The surface that the binder covered was a cluster of short helices, rich in serine, with prolines offering small nonpolar footholds and lysines and an arginine adding positive charge. A long helix from later in the chain contributed a stretch of hydrophobic and acidic side chains. Both belonged to a Bacteroidales protein containing a bacteriophage CI repressor N-terminal domain. All structures and binding effects described here were computed, and none was measured.

The target sequence was: MNKKERLEAIIKHYSDGKPSVFAKLIGVAPSTISSWLSRDTLDYDLLFAKCENISSEWLLTGRGEMINIQTATFNNKTTLPQKESTGIEDKLLAIIADKDATIREMAEEIGVLKQTIVQLKQDNLERVSGAESSTLADAG

The starting minibinder, 82 residues long, was: PEEEIRAYLRREFEEILRENSSYEDRDDQLDAFMGRSLDALAYREREAEAAGDYARLRMVRETFEIYRRIFNELFAELEALN

The two are predicted to dock like this:
Amino acid sequence: MNKKERLEAIIKHYSDGKPSVFAKLIGVAPSTISSWLSRDTLDYDLLFAKCENISSEWLLTGRGEMINIQTATFNNKTTLPQKESTGIEDKLLAIIADKDATIREMAEEIGVLKQTIVQLKQDNLERVSGAESSTLADAG
Amino acid sequence: PEEEIRAYLRREFEEILRENSSYEDRDDQLDAFMGRSLDALAYREREAEAAGDYARLRMVRETFEIYRRIFNELFAELEALN
Repeated sequence: MNKKERLEAIIKHYSDGKPSVFAKLIGVAPSTISSWLSRDTLDYDLLFAKCENISSEWLLTGRGEMINIQTATFNNKTTLPQKESTGIEDKLLAIIADKDATIREMAEEIGVLKQTIVQLKQDNLERVSGAESSTLADAG
Repeated sequence: PEEEIRAYLRREFEEILRENSSYEDRDDQLDAFMGRSLDALAYREREAEAAGDYARLRMVRETFEIYRRIFNELFAELEALN
């Protein structure tokens, strides 16, 4: 079960499959949930903190049950209930931070930012734009 | 730049609002439009990454964040009309 499928299951359980409603429930902007779905990513720390009874094992691996019903737990939450979650979250956050740093290093050289608009329109319209120059302009 | 993207996304939002009189259908269509837009950018992101085209990757990722900001603005404006 990939991250997108896990996120979709979470959205179904907590907000009836409506991403914008789920975003409001956990206090993030609407595009945040959509971006996670599109990039096949999860913010494990936030989901664990905001989604009541979510199993950390299922959230991280997709195995087991999504909902961990704990009225009297026999498990790893003894005195510091966030300790185990923090350890797993720390590893995942480190991976995310490393990727973010790489992205920022590349983004600092924004020589191609001006191309962004063209790509956006092409990608979003599904046109084969390859915007070949048709230099009809010869002034005119 | 970002202003051209904003004008485009706002136009699309307004068209969806005009064509869907039910508030529930409207919200579903706006979520779907946002999802399709970000999916297209994420696909281009994966394409650039697989090709090792880091200049294009950077451009697509910046575009992705511009889209996210504008979508958040448009949704906030819509909520304010409630």

The binder met the target mainly through its second and third helices, which lay across the target's P30 to R39 segment. Each variant was built from the best design so far and compared with it.

After L38Q and M59H, the predicted affinity for the target was far lower. The binder's L38, in the second helix, had rested against target S34 and S35, and its M59, in the third, against target V112. The variant could not be placed reliably, so its contacts were unknown. Making these nonpolar contacts polar was a plausible cause, though the substitutions could not be judged separately.

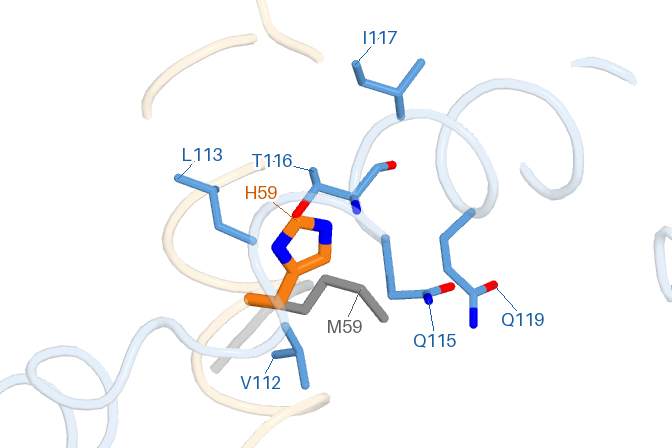
M59H is overlaid on the earlier pose, with the old side chain gray, the new one orange, and target residues including V112, L113 and T116 blue. In every panel, a dashed line is a polar contact in that particular model; the text follows the consensus of the predictions, so the two can differ.

With M34Y and A40K, the binder was predicted to grip the target far worse. Its M34 had fitted against target P30, S31 and S34, while its A40 had no lasting partner. No dependable binding arrangement emerged. A rigid tyrosine ring may have fitted poorly where methionine could bend, but the added lysine could also have been responsible.

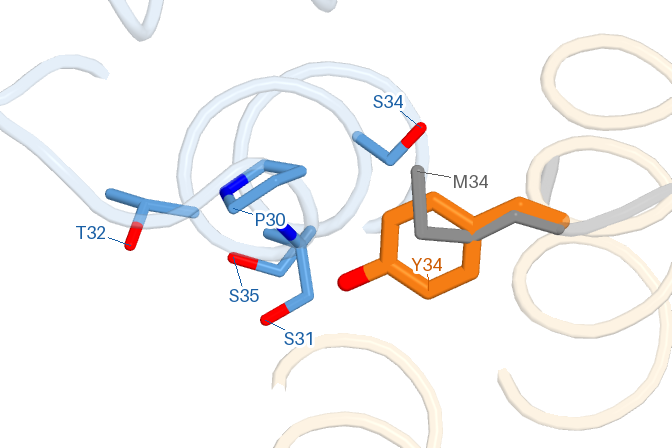
M34Y is overlaid on the earlier pose beside target P30, S31 and S34.

What was modeled next was L57A, and it appeared to impair binding severely. L57, in the binder's third helix, had made no consistent contact with the target, and the variant's position was uncertain, so contacts did not explain the result. The leucine may have supported the binder's own fold.

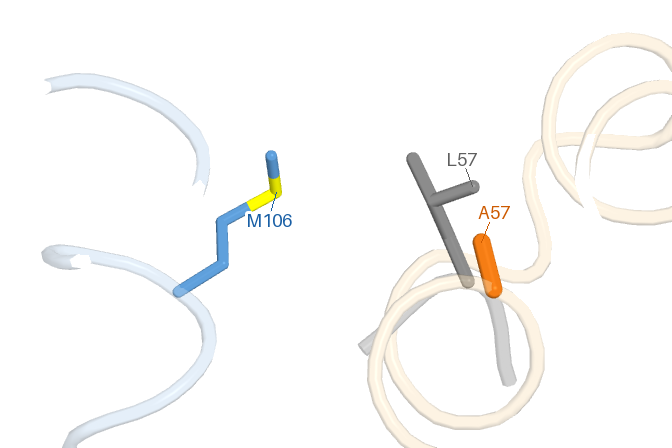
L57A is overlaid on the earlier pose with target M106.

Under D39T and F64W, the modeled interface became much weaker. The threonine kept a hydrogen bond to target S38, but the backbone bond there was lost. The tryptophan touched target S38 as well as the phenylalanine's partners, S35 and R39. As the binder shifted, its L38 left target S35, its R46 released the backbone of target S38, and its E65 lost a salt bridge to target R39. The larger ring may have displaced its neighbors, although its effect was not isolated.

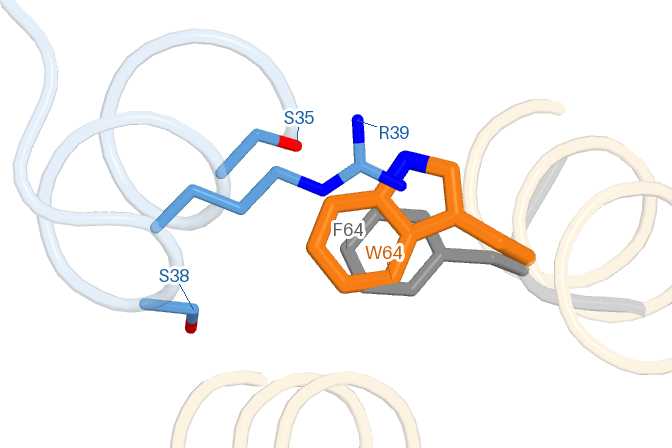
F64W appears with target S35, S38 and R39, the old binder overlaid on the new pose.

The takeaway for D31Q and E45Q was that predicted binding deteriorated sharply. In the binder's second helix, D31 had touched and hydrogen-bonded to target S20, and E45 had formed a salt bridge with target R39. The variant found no well-defined placement. Glutamine can form hydrogen bonds but carries no charge, so weaker attraction to this basic surface was one possible cause.

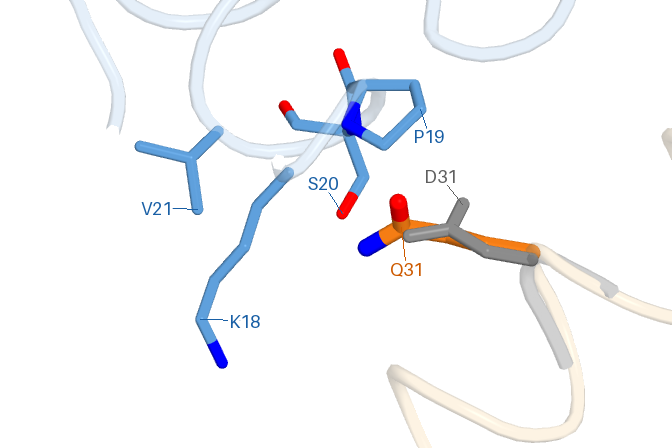
D31Q is overlaid on the earlier pose near target K18, P19 and S20.

As for M34T, predicted binding suffered greatly. The binder's methionine had lain across target P30, S31 and S34, and with threonine there was no trustworthy complex to inspect. Short, branched and less comfortable in a helix, threonine probably could not cover the same patch. Together with the earlier tyrosine variant, this suggested a need for a long, flexible side chain.

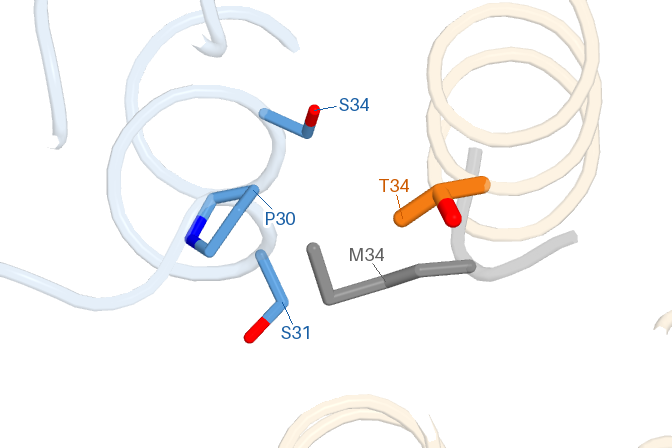
M34T is shown with target P30, S31 and S34.

After E45T and R68Y, the computed affinity was much lower. The binder gave up the acid that had paired with target R39, along with a third-helix arginine that had hydrogen-bonded to target S31 and T32. Where the new side chains would sit remained unresolved. The missing salt bridge, an ill-fitting ring, or both could have accounted for the loss.

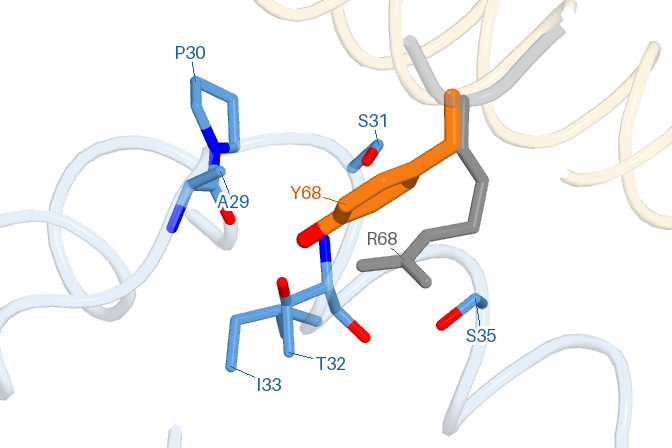
R68Y is overlaid on the earlier pose beside target S31, T32 and S35.

With D39F and E62R, the binder was expected to grip the target less well. The phenylalanine preserved the backbone hydrogen bond to target S38 but had no polar group to replace the aspartate's side-chain bond. The binder's E62 had leaned on target I110, whereas the arginine found no regular partner in the shifted complex. Either loss could have mattered.

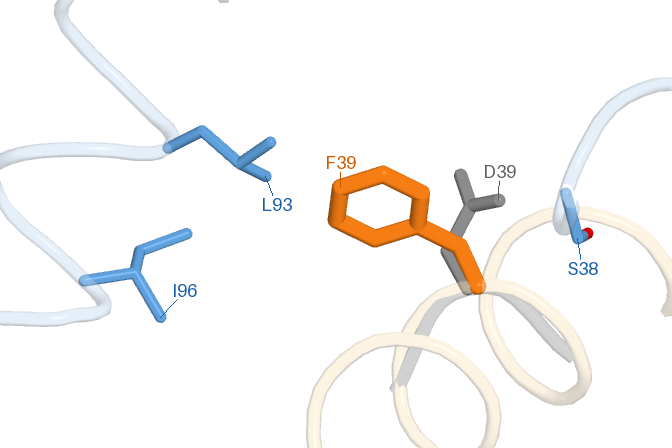
D39F appears with target S38, L93 and I96, the old binder overlaid on the new pose.

The next model carried E4P and R58M, which appeared to impair binding. The binder's R58 had contacted target M106 and A107 and hydrogen-bonded to the M106 backbone; methionine kept none of this, and the binder moved. Binder position 4 only grazed the target, at K121 before and L136 after, but proline, lacking a backbone amide hydrogen, might have disturbed the first helix.

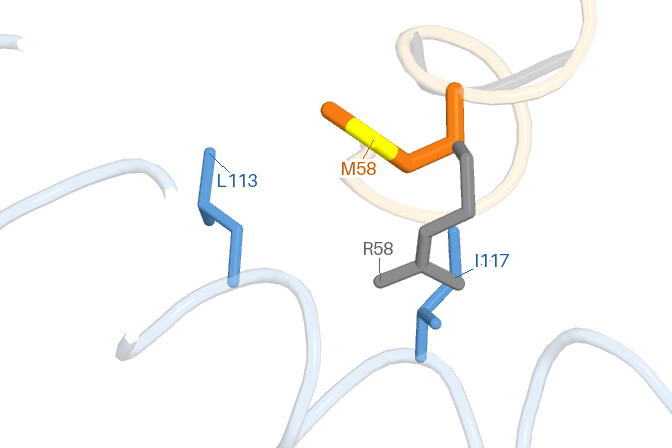
R58M appears with target L113 and I117, the old binder overlaid on the new pose.

Under R68M, the predicted interface became stronger. Methionine retained the backbone hydrogen bond and packing at target S31 and also reached target S35. The binder shifted, and the gain came despite losing the arginine's side-chain bonds to target S31 and T32 and the salt bridge from binder E65 to target R39. A slender, neutral side chain was probably easier to bury here than a positive one. This variant became the best design so far.

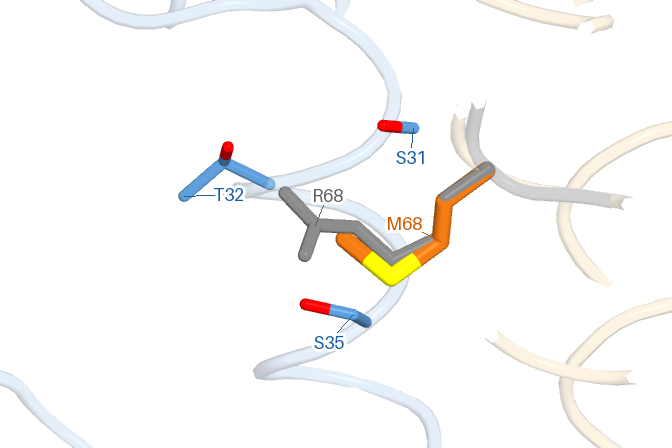
R68M appears with target S31, T32 and S35, the old binder overlaid on the new pose.

For D31W and R44L, the takeaway was that predicted binding improved. The aspartate had touched target P19 and S20 and hydrogen-bonded to the latter; tryptophan traded that bonding for broader packing that extended to target P30 and I33. The binder's R44 had only brushed target Q115, whereas leucine settled against L113 on the target's long helix.

The binder also repositioned, gaining hydrogen bonds from its Y8 to target E109 and its D27 to target S20, plus a salt bridge from its R36 to target E105. Greater burial of nonpolar surface was a likely benefit, though neither substitution could be credited alone. Both were carried forward with R68M.

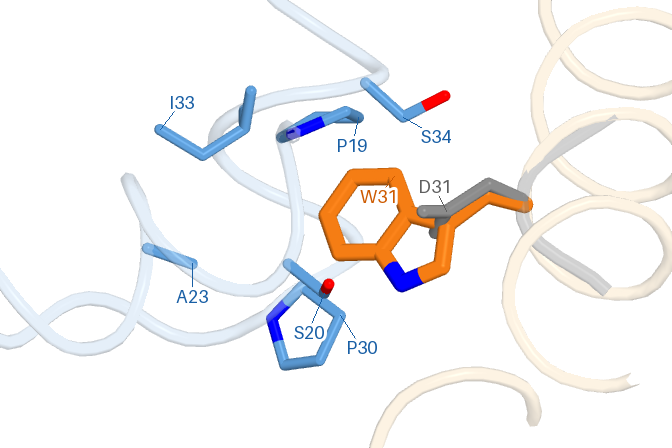
D31W appears with target P19, S20, P30 and I33, the old binder overlaid on the new pose.

In the case of D39L, computed binding suffered. Leucine kept the backbone hydrogen bond to target S38 and gained contact with target M106, but lost the side-chain bond to S38. The new packing apparently did not make up for the aspartate's polar interaction or charge, and D39 was retained.

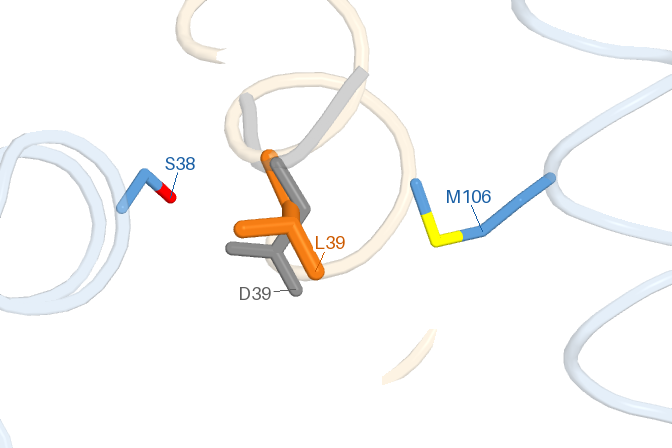
D39L is shown with target S38 and M106.

After D27L and N72D, the predicted affinity was about the same. At binder position 27, packing against target S20 replaced a hydrogen bond to it. At binder position 72, aspartate preserved the asparagine's bonds to the backbone and side chain of target S31 and also nestled against that serine. Both exchanges may have been tolerated, or their effects may have canceled. Neither was kept.

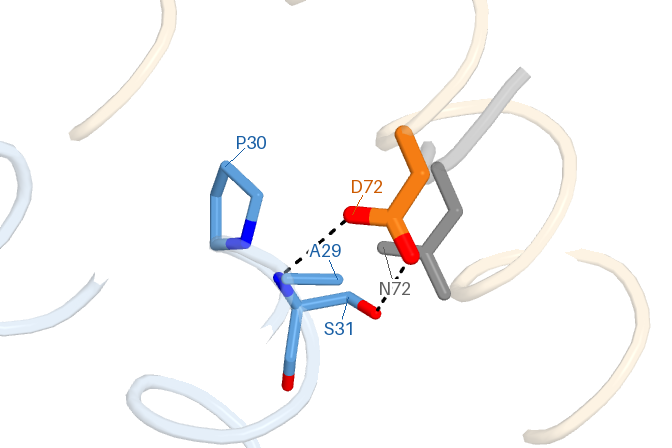
N72D is shown with target A29, P30 and S31.

With Y8V and R36H, the modeled grip on the target was essentially unchanged. Valine lost the tyrosine's hydrogen bond to target E109. Histidine gave up the arginine's salt bridge to target E105 but, as the binder shifted, lay against target M106 and E109 and hydrogen-bonded to E109. The new contacts may have offset the losses, and the best design so far stood.

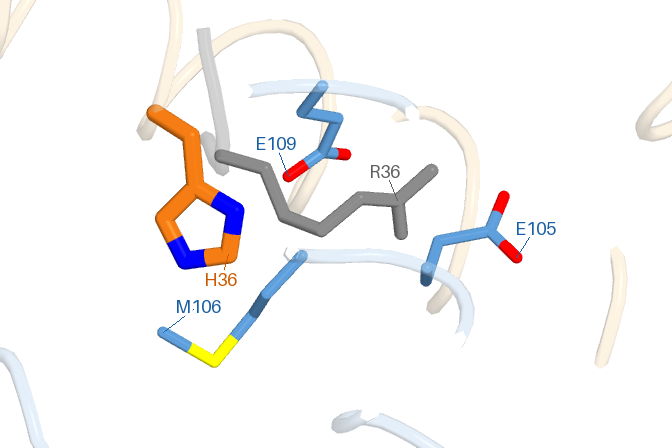
R36H is shown with target E105, M106 and E109.

When E45P and M68H were modeled, they appeared to impair binding greatly. The binder's E45 had paired with target R39, and its M68 had covered target S31 and S35; the replacements yielded no credible docked structure. Proline removed the charge and probably distorted the second helix, while histidine may have been too rigid and polar for the methionine's place.

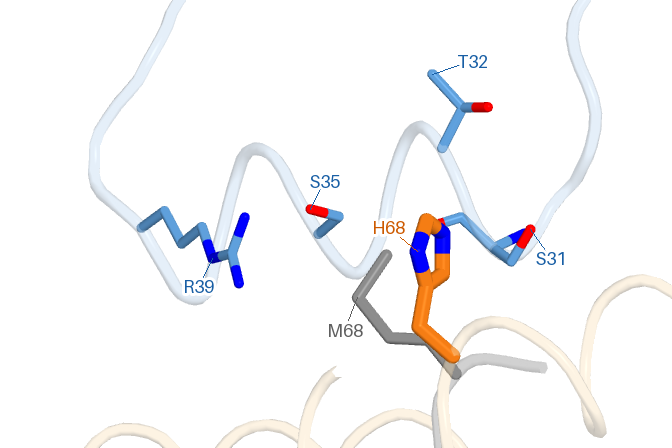
M68H is shown with target S31, T32, S35 and R39.

Under N72T, the computed interface became weaker. Threonine still hydrogen-bonded to the side chain of target S31 but no longer to its backbone. The binder's M68 also lost its backbone bond to that serine, and its W31 exchanged contact with target S20 for S34. Threonine seemed too short to sustain the network that asparagine and aspartate had both supported.

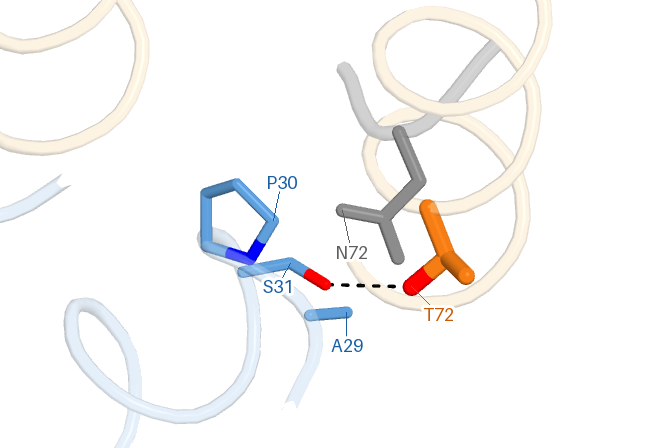
N72T is shown with target A29, P30 and S31.

The upshot of L38Y and A40L was that predicted binding deteriorated steeply. Tyrosine added target S31 to the old contacts with S34 and S35. The binder's A40 had skimmed target M106, E109, I110 and L113, yet the larger leucine held no persistent contact. Binder Y8 lost its hydrogen bond to target E109, and binder M68 its backbone bond to target S31. Extra bulk at either position may have spoiled a close fit.

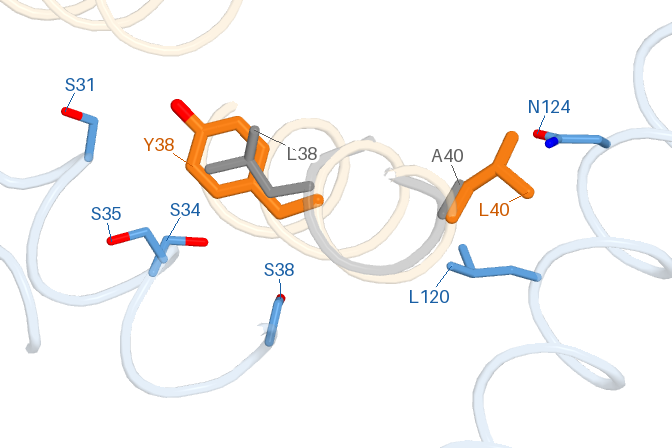
L38Y and A40L appear with target residues including S31, S34 and S35, the old binder overlaid on the new pose.

The best design overall carried D31W, R44L and R68M. It was predicted to bind far better than the start, with a confidently modeled interface.

Its sequence was: PEEEIRAYLRREFEEILRENSSYEDRDDQLWAFMGRSLDALAYLEREAEAAGDYARLRMVRETFEIYMRIFNELFAELEALN

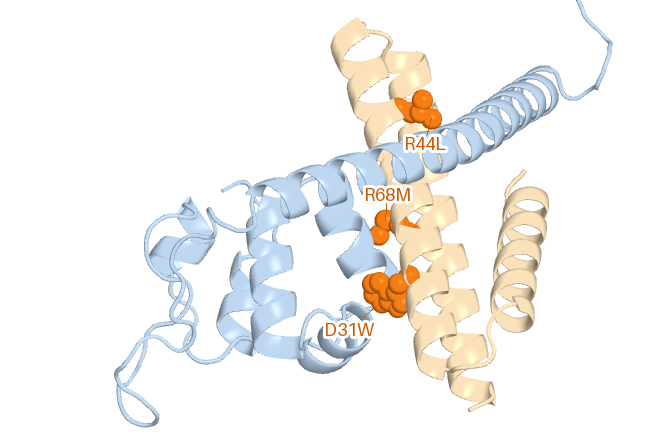
The whole final complex is shown with the target pale blue, the binder pale orange, and the side chains changed by D31W, R44L and R68M as orange spheres.

The predictions favored a binder that covered the target's serines and prolines with well-fitted nonpolar side chains. Single substitutions supported methionine at binder positions 34 and 68, against the target's P30 to S35 stretch. Tryptophan at binder position 31 and leucine at 44 were favored as a pair, the first spanning target P19 and P30, the second meeting target L113. The binder's L38 and F64 completed the packing around target S35.

The favored polar contacts were equally specific: aspartate at binder position 39 for target S38, and asparagine, or possibly aspartate, at 72 for target S31. Glutamate at binder position 45 seemed worth keeping opposite target R39, although it was never changed alone. Binder positions 8, 27 and 36 appeared more forgiving.

The predictions argued against threonine at binder positions 34 and 72, a hydrophobic side chain at 39, and trimming L57 to alanine. Less certainly, because the evidence came from paired substitutions, they also disfavored proline in the binder's helices, rings at 34, 38 or 68, a polar side chain at 38, and a larger ring at 64.